# Mutating a nanobody against a bacterial polyhydroxyalkanoic acid system protein

Target, a bacterial polyhydroxyalkanoic acid system protein: MPSVNVVVDHSLNRDDAKERIKKLFDKLKEDFQDKISDVNEIWNENHSDFSFKIMGLLMKGRLSVSSSDVRLDGQIPFTALPFKKLIENTIRKEAINLLSE

Starting nanobody (VHH): QVQLVESGGGSVQAGGSLRLSCAASGYTSNIVAFGWFRQAPGKEREGVAALKTSDGRTYYADSVKGRFTVSLDNAKNTVYLQMNSLKPEDTALYYCAAFVNRGGTLTLSSLKFYWGQGTQVTVSA

This is the structural model for those sequences.
Amino acid sequence: MPSVNVVVDHSLNRDDAKERIKKLFDKLKEDFQDKISDVNEIWNENHSDFSFKIMGLLMKGRLSVSSSDVRLDGQIPFTALPFKKLIENTIRKEAINLLSE
Amino acid sequence: QVQLVESGGGSVQAGGSLRLSCAASGYTSNIVAFGWFRQAPGKEREGVAALKTSDGRTYYADSVKGRFTVSLDNAKNTVYLQMNSLKPEDTALYYCAAFVNRGGTLTLSSLKFYWGQGTQVTVSA
């Protein structure tokens, strides 16, 4: 499966960044509620393994929080490849917004 | 707003060929990509092929690369999947999908996704 990779720098301490970035999937669900289902996320200290279906297609990956950045490494259906950059840019924008609030 | 009708499915022996068609109707001028997907019984739906309408770029799953070809006839708003060298593992319900930009500038929120009803492909050993 093709990948999407997003890295966003932050100047927060890790716990504050983690608390803010935990809202990412809630925000994505809110914005894309007619397209997303079956959201599962499992936090283990400073990373989350996630999965969800978008329009019936399984997407999965890992969201990681460090002292200097947040990283999302996801797998998308190859049929979403025409939109890889659009997907990455949307996630980046939302992560920046969350980490700057 | 967009309707998709698949046809061309059927039964074939391994090594054979089929050509699937997907006719799009309704609000077709803003389709930005077509996709072919498949779902075998008891399995998750998976992507097979995609075509970006702006530049004609095509994308294929590794399992079908070299055997399947996606193409578009813009005049008929019809996307095709030519399936050659078919294997029993290709047995599935095949769906056409259209990705439509419902806004001005393309964003994920302006992108809408339409499915067809599917057409069955059965490949016997």

The target site combines hydrophobic residues from helices (F78, L81, L86), strands (I54, L57) and loops (F32, M55, P82, F83), with charged D31, K35, D38 and K53 alongside. Numbering is sequential along each chain and follows no antibody scheme.

However plausible they look, all structures and binding effects here are computed, not measured. Each design mutates the best one so far, called the reference, which is initially the starting nanobody.

## Design 1: F99Y+T107S+S109E

Is the F99Y+T107S+S109E variant predicted to be the better binder?

Prediction: No, it is comparable, and the reference stays. In the binder's CDR3, Y99 keeps phenylalanine's contact with target F83 and adds M55, while positions 107 and 109 still only graze the target. Binder Y59 also reaches target F78, but the additions bring no net benefit.

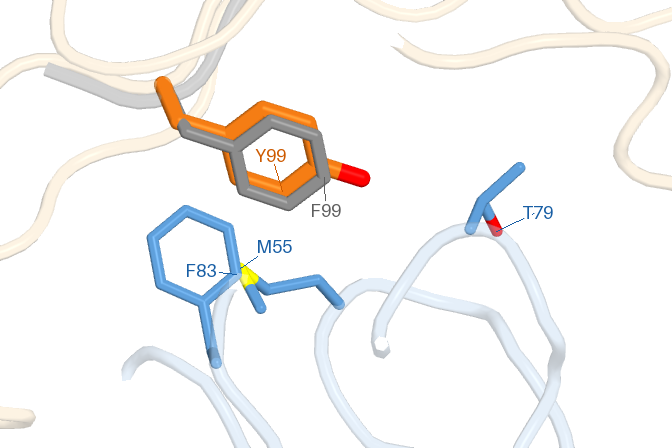
F99Y near target M55, T79 and F83, with the old side chain gray, the new one orange and target residues blue. Each close-up shows one of several predicted models, with close polar atoms joined by dashes; the description keeps to bonds found in a majority of the models.

## Design 2: S109R

Does S109R compromise recognition of the target?

Prediction: No, recognition improves, and this becomes the reference. Serine in this CDR3 position only brushes target F32 and K35. The longer, positively charged arginine lies against target D31 and forms a salt bridge with it, which probably explains the gain.

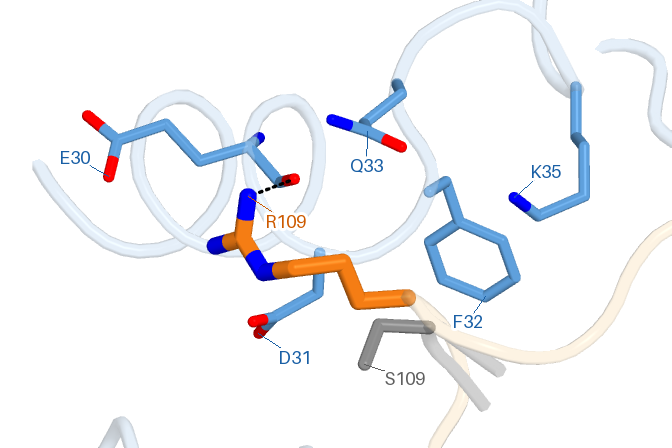
S109R with target D31, F32 and K35.

## Design 3: A50N+R102L+L111I

May I ask whether A50N+R102L+L111I is bad news for binding?

Prediction: Yes, it is bad news, and the reference stays. Binder N50, in CDR2, adds a hydrogen bond to the backbone of target T79. In CDR3, position 102 remains out of contact and I111 meets target F83 as leucine does. Binder R109 loses its salt bridge to target D31, but no single mutation can be blamed from this design alone.

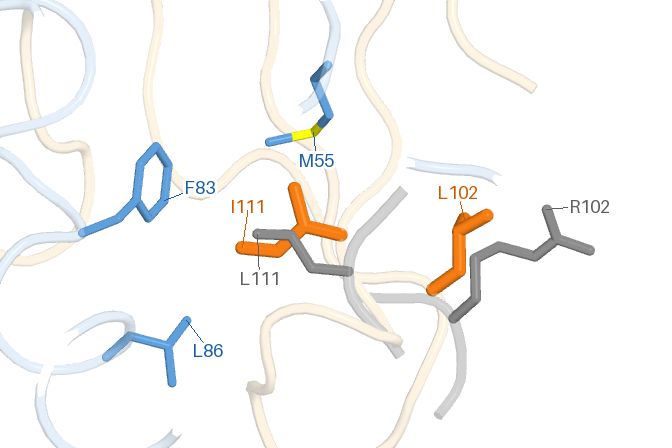
L111I and R102L, shown with target M55, F83 and L86.

## Design 4: A50N

Is binding worse or better with A50N alone?

Prediction: Worse, so alanine stays. Asparagine again hydrogen-bonds to the backbone of target T79, this time losing alanine's contact with P82. Binder E44 gains a salt bridge to target K53. Burying a larger, polar amide may cost more than the new bonds repay.

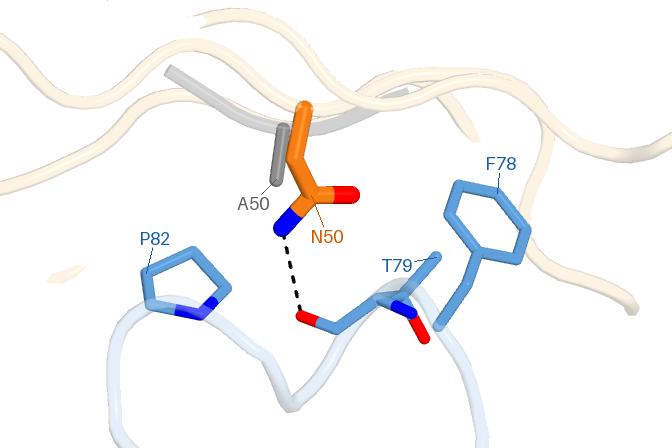
A50N beside target F78, T79 and P82.

## Design 5: F99W+L106G+F113M

Is the F99W+L106G+F113M variant expected to be the better binder?

Prediction: No, it is comparable and is not kept. In CDR3, W99 and M113 preserve the contacts with target F83 and M55, respectively. G106 trades leucine's contact with target L86 for a backbone hydrogen bond to N89, and binder T105 gains one to target K93. These may offset the loss of binder R109's salt bridge.

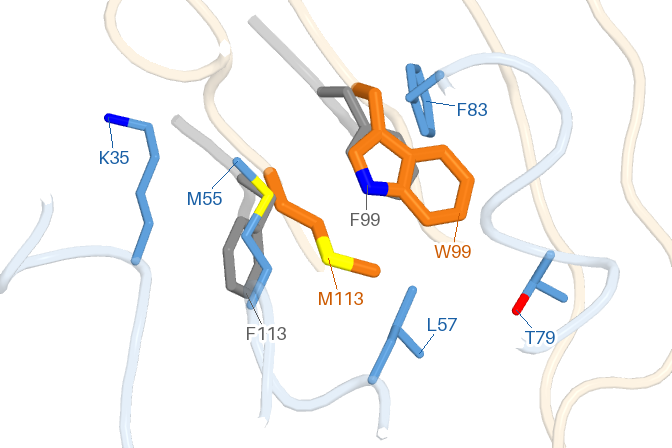
F99W and F113M with target M55, L57 and F83.

## Design 6: D55N+L111I+F113V

Does D55N+L111I+F113V compromise recognition of the target?

Prediction: No, recognition improves greatly, and this becomes the reference. Where leucine meets just target F83, binder I111 nestles among K35, M55, F83 and L86, with a backbone hydrogen bond to K35. The smaller V113 still touches target M55, and position 55 in CDR2 makes no lasting contact before or after. Binder E44 pairs with target K53, though near the similarly charged D38.

L111I gains no such packing in design 3, so the accompanying mutations may matter. In this new reference, binder R109 rests against target F32 instead of D31.

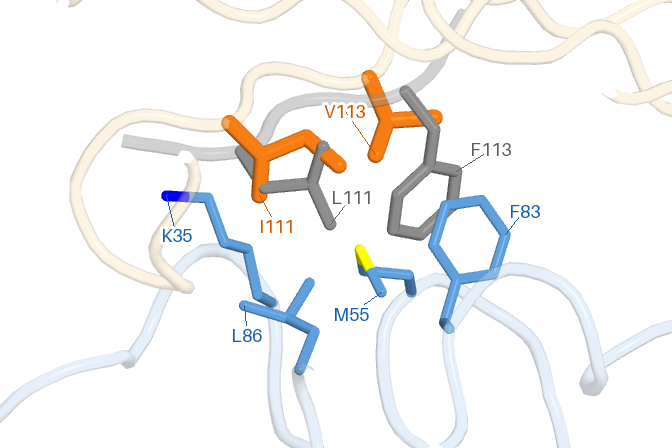
L111I and F113V with target K35, M55, F83 and L86.

## Design 7: L106Y+T107L+R109N

Might I ask whether L106Y+T107L+R109N is bad news for binding?

Prediction: Yes, very bad news, and the reference stands. Binder Y106 only skims the target, L107 reaches target N89 and K93, and N109 keeps arginine's contact with F32. Meanwhile binder I111 loses its packing against target K35 and F83, suggesting that these CDR3 changes disturb better contacts further along the loop.

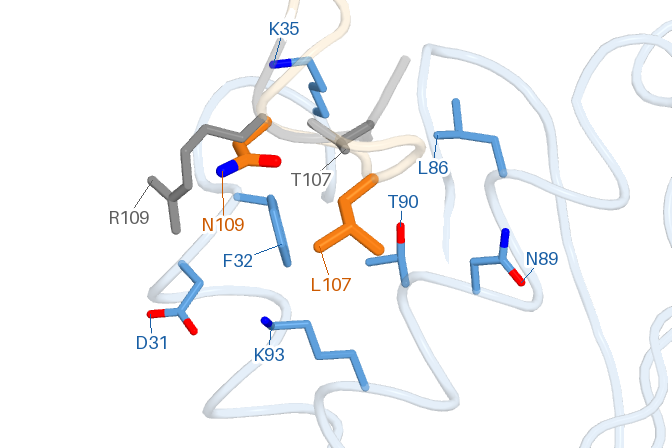
T107L and R109N with target F32, K35, N89 and K93.

## Design 8: T107V

Is binding worse or better with T107V?

Prediction: Much worse, so threonine stays. Both side chains merely graze target L86, yet neighbouring binder L108 loses its packing and backbone hydrogen bond with target K35, while gaining contact with I87. Valine resembles threonine in shape but lacks its hydroxyl, which may help hold CDR3 in position.

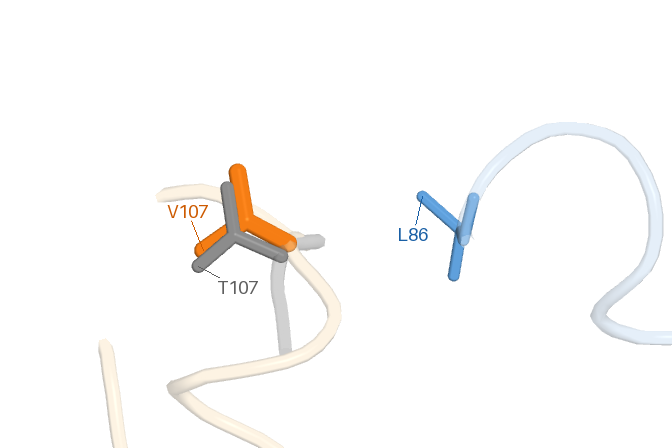
T107V beside target L86.

## Design 9: Y59S+L106Y+T107I

Is the Y59S+L106Y+T107I variant predicted to be the better binder?

Prediction: No, it is far worse and is dropped. Its placement on the target is too uncertain to read contacts from. Serine removes the CDR2 ring that covers target L81 and P82, and position 107 again loses its hydroxyl. Either could contribute, as could L106Y.

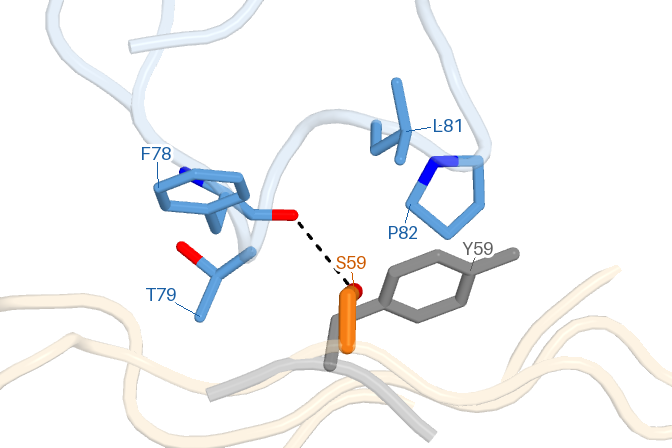
Y59S with target F78, T79, L81 and P82.

## Design 10: I111L

Does I111L compromise recognition of the target?

Prediction: Yes, recognition suffers, and isoleucine stays. Leucine keeps the backbone hydrogen bond to target K35 and the contacts with M55 and F83, but no longer fits against K35 or L86. As the two are isomers, shape seems to matter. This reversal supports crediting I111 with part of the gain in design 6.

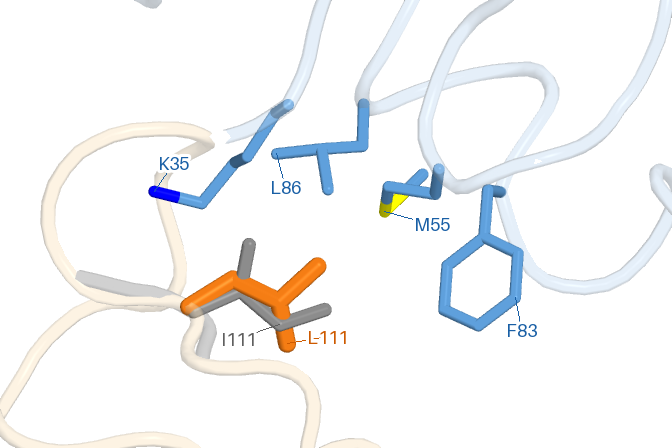
I111L among target K35, M55, F83 and L86.

## Design 11: A50S+L108I+I111W

If you don't mind my asking, is A50S+L108I+I111W bad news for binding?

Prediction: Yes, very bad news, with no reliable bound arrangement, so the reference stays. There, binder A50 touches target T79, and L108 sits among target F32, K35, I54, M55 and T90. Changing that leucine's branching while putting a bulky tryptophan at 111 may spoil the fit, though the mutations cannot be separated.

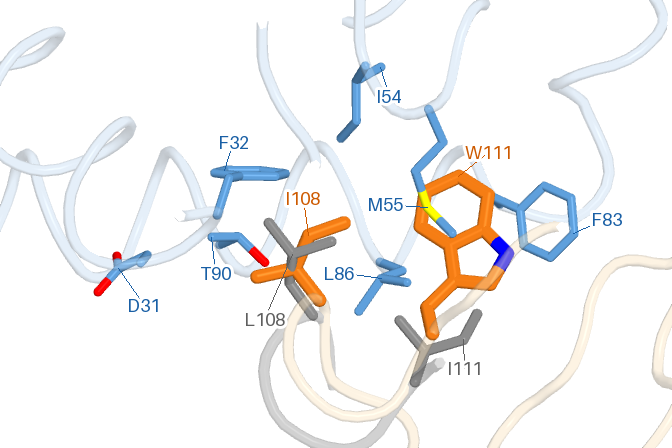
L108I and I111W with target F32, I54, M55, F83 and L86.

## Design 12: T107S+R109K+I111A

Is binding worse or better with T107S+R109K+I111A?

Prediction: Much worse, and none is kept. Binder S107 still grazes target L86, and K109 retains F32 while adding a backbone hydrogen bond to K35. A111 touches target M55 and F83 but loses K35 and L86. The nanobody settles differently, breaking its E44 salt bridge to target K53. Underfilling position 111 is a plausible cause, though not isolated here.

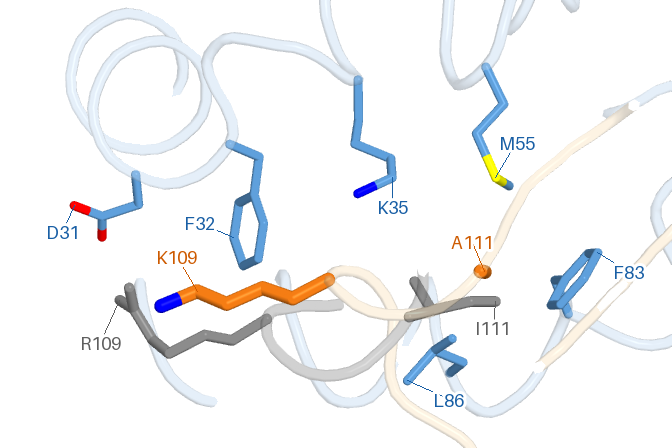
I111A and R109K with target F32, K35, M55, F83 and L86.

## Design 13: N101W+L106W+I111G

Is the N101W+L106W+I111G variant expected to be the better binder?

Prediction: No, it is far worse, with no trustworthy placement, and is set aside. The tryptophans replace CDR3 residues that make little or no target contact. Glycine removes the side chain that fills the space between target M55, F83 and L86, making it the likeliest suspect.

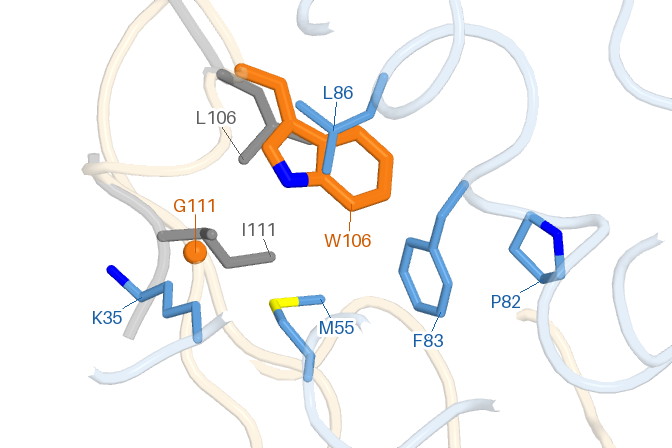
I111G and L106W with target M55, P82, F83 and L86.

## Design 14: L106S+T107W+L108Q

Does L106S+T107W+L108Q compromise recognition of the target?

Prediction: Yes, severely, and the reference stays. The bound geometry is uncertain, so explanations rest on the old contacts. Glutamine brings a polar amide where binder L108 meets hydrophobic target F32, I54 and M55, while tryptophan replaces the small, polar T107. Both could be costly, and the share of L106S is unknown.

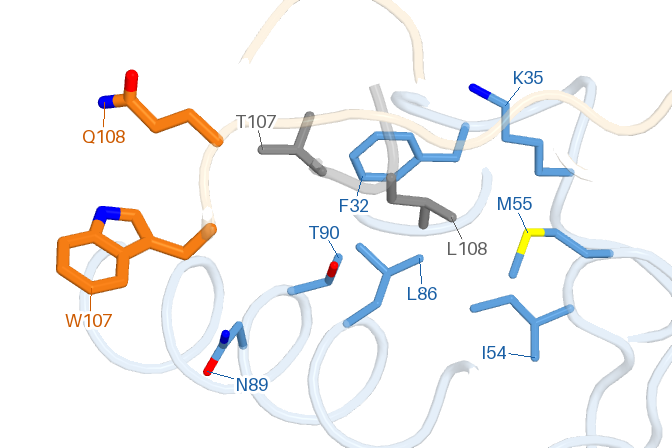
L108Q and T107W laid onto the reference's pose, with target F32, I54, M55, L86 and T90.

## Design 15: I111S

May I ask whether I111S is bad news for binding?

Prediction: Yes, very bad news, so isoleucine stays. This mutation alone leaves the nanobody without a dependable docking position. Serine is probably too small and polar to replace isoleucine against target M55, F83, L86 and the hydrocarbon stem of K35.

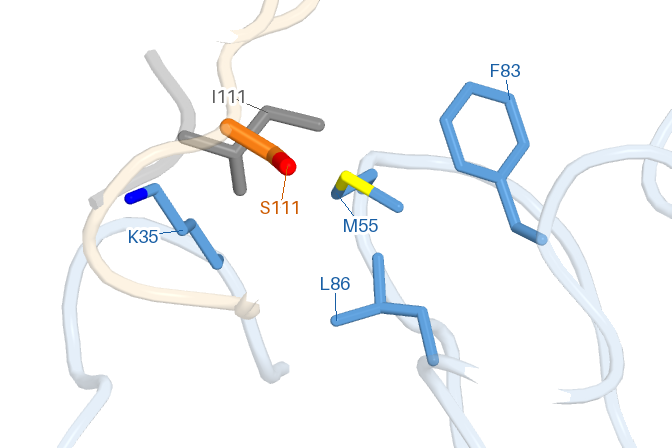
I111S with target K35, M55, F83 and L86.

## Design 16: F99G

Is binding worse or better with F99G?

Prediction: Much worse, so phenylalanine stays. Its ring lies against target M55 and F83, whereas glycine holds no contact, and binder I111 also loses target M55. The ring appears both to cover the target and to support its CDR3 partner, consistent with the tolerance of tyrosine and tryptophan in designs 1 and 5.

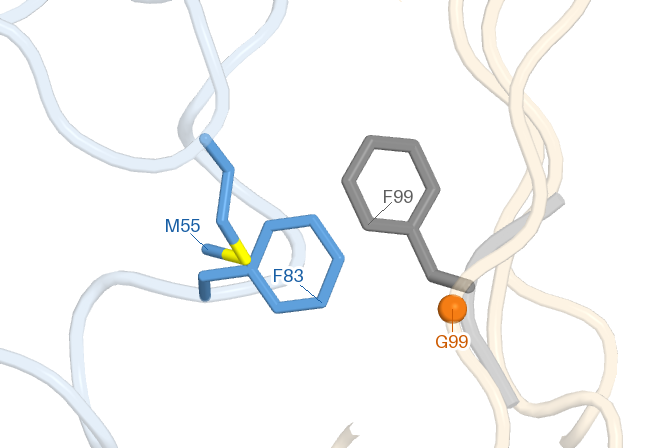
F99G beside target M55 and F83.

## Design 17: T105R

Is the T105R variant predicted to be the better binder?

Prediction: No, it is comparable, and the reference stays. Neither threonine nor arginine at this CDR3 position engages the target consistently. Unlike the arginine in design 2, this one finds no acidic partner on the target.

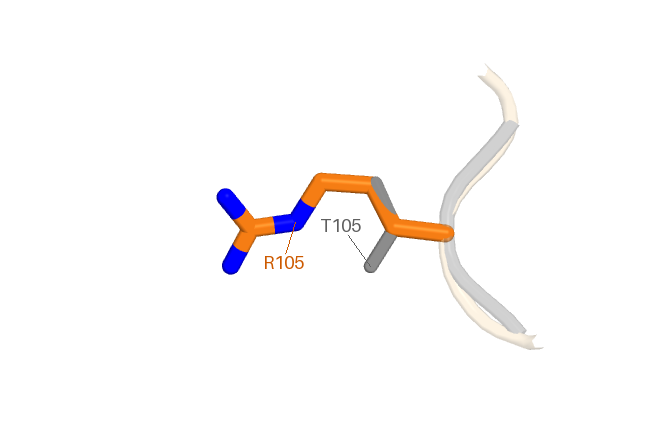
T105R, with no target residue near enough to be drawn.

## Design 18: Y59S+T107F+I111F

Does Y59S+T107F+I111F compromise recognition of the target?

Prediction: Yes, severely, and none is kept. No convincing complex emerges. The binder gives up the ring over target L81 and P82, the hydroxyl at 107 and isoleucine's close fit at 111. Any of these could account for the decline.

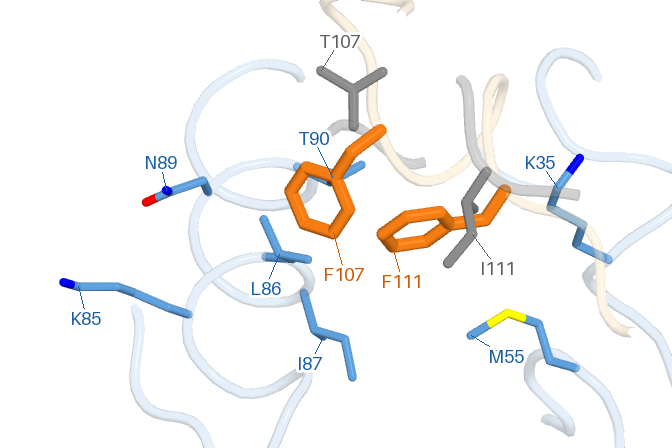
I111F and T107F with target K35, M55, L86 and T90.

## Design 19: T28I+F34M+V113R

Might I ask whether T28I+F34M+V113R is bad news for binding?

Prediction: Yes, very bad news, and the reference stands. Binder positions 28 and 34, in CDR1, stay out of contact. R113 keeps valine's contact with target M55 and adds a hydrogen bond to its backbone, so the contacts do not explain the loss. A charge beside a hydrophobic patch, or altered support for the binder's loops, might contribute.

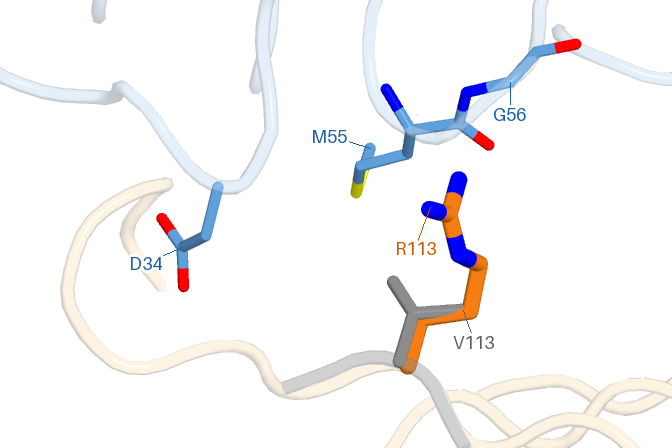
V113R with target D34, M55 and G56.

## What the target wants

The best design overall is design 6, carrying D55N+S109R+L111I+F113V. It is predicted to bind far better than the starting nanobody, with a confidently modelled interface.

Final nanobody: QVQLVESGGGSVQAGGSLRLSCAASGYTSNIVAFGWFRQAPGKEREGVAALKTSNGRTYYADSVKGRFTVSLDNAKNTVYLQMNSLKPEDTALYYCAAFVNRGGTLTLRSIKVYWGQGTQVTVSA

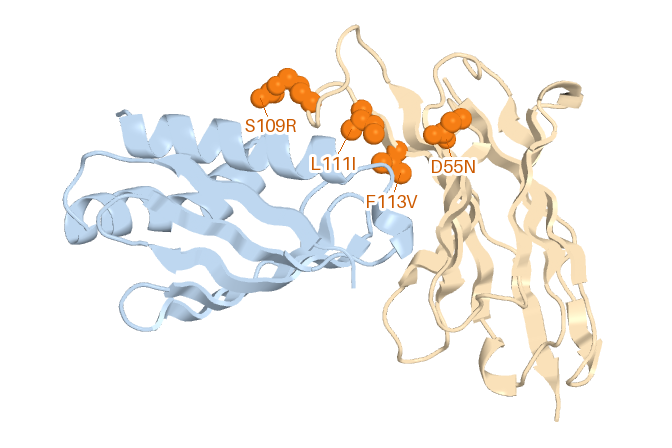
The final complex, with the target pale blue, the binder pale orange and side chains that differ from the start as orange spheres.

The predictions favor a closely fitted, hydrophobic CDR3. The clearest preferences are isoleucine at binder position 111, among target K35, M55, F83 and L86, and an aromatic ring at 99, over target M55 and F83. Binder L108 lies against target F32 and I54, and both L108 and I111 hydrogen-bond through their backbones to target K35. Binder V113 adds contact with target M55, and Y59 covers target L81 and P82. Keeping L108, V113 and Y59 looks prudent, although they are changed only in combinations.

Around this core, the predictions favor alanine over asparagine at binder position 50 and a hydroxyl-bearing threonine at 107. Arginine is favored over serine at 109, though its salt bridge to target D31 does not persist in the final complex.

They disfavor shrinking, reshaping or adding polarity at 111, removing the ring at 99, and putting a hydrophobic side chain at 107. An extra hydrogen bond is no guarantee of better predicted binding, and a residue that scarcely meets the target can still matter to the loop that does.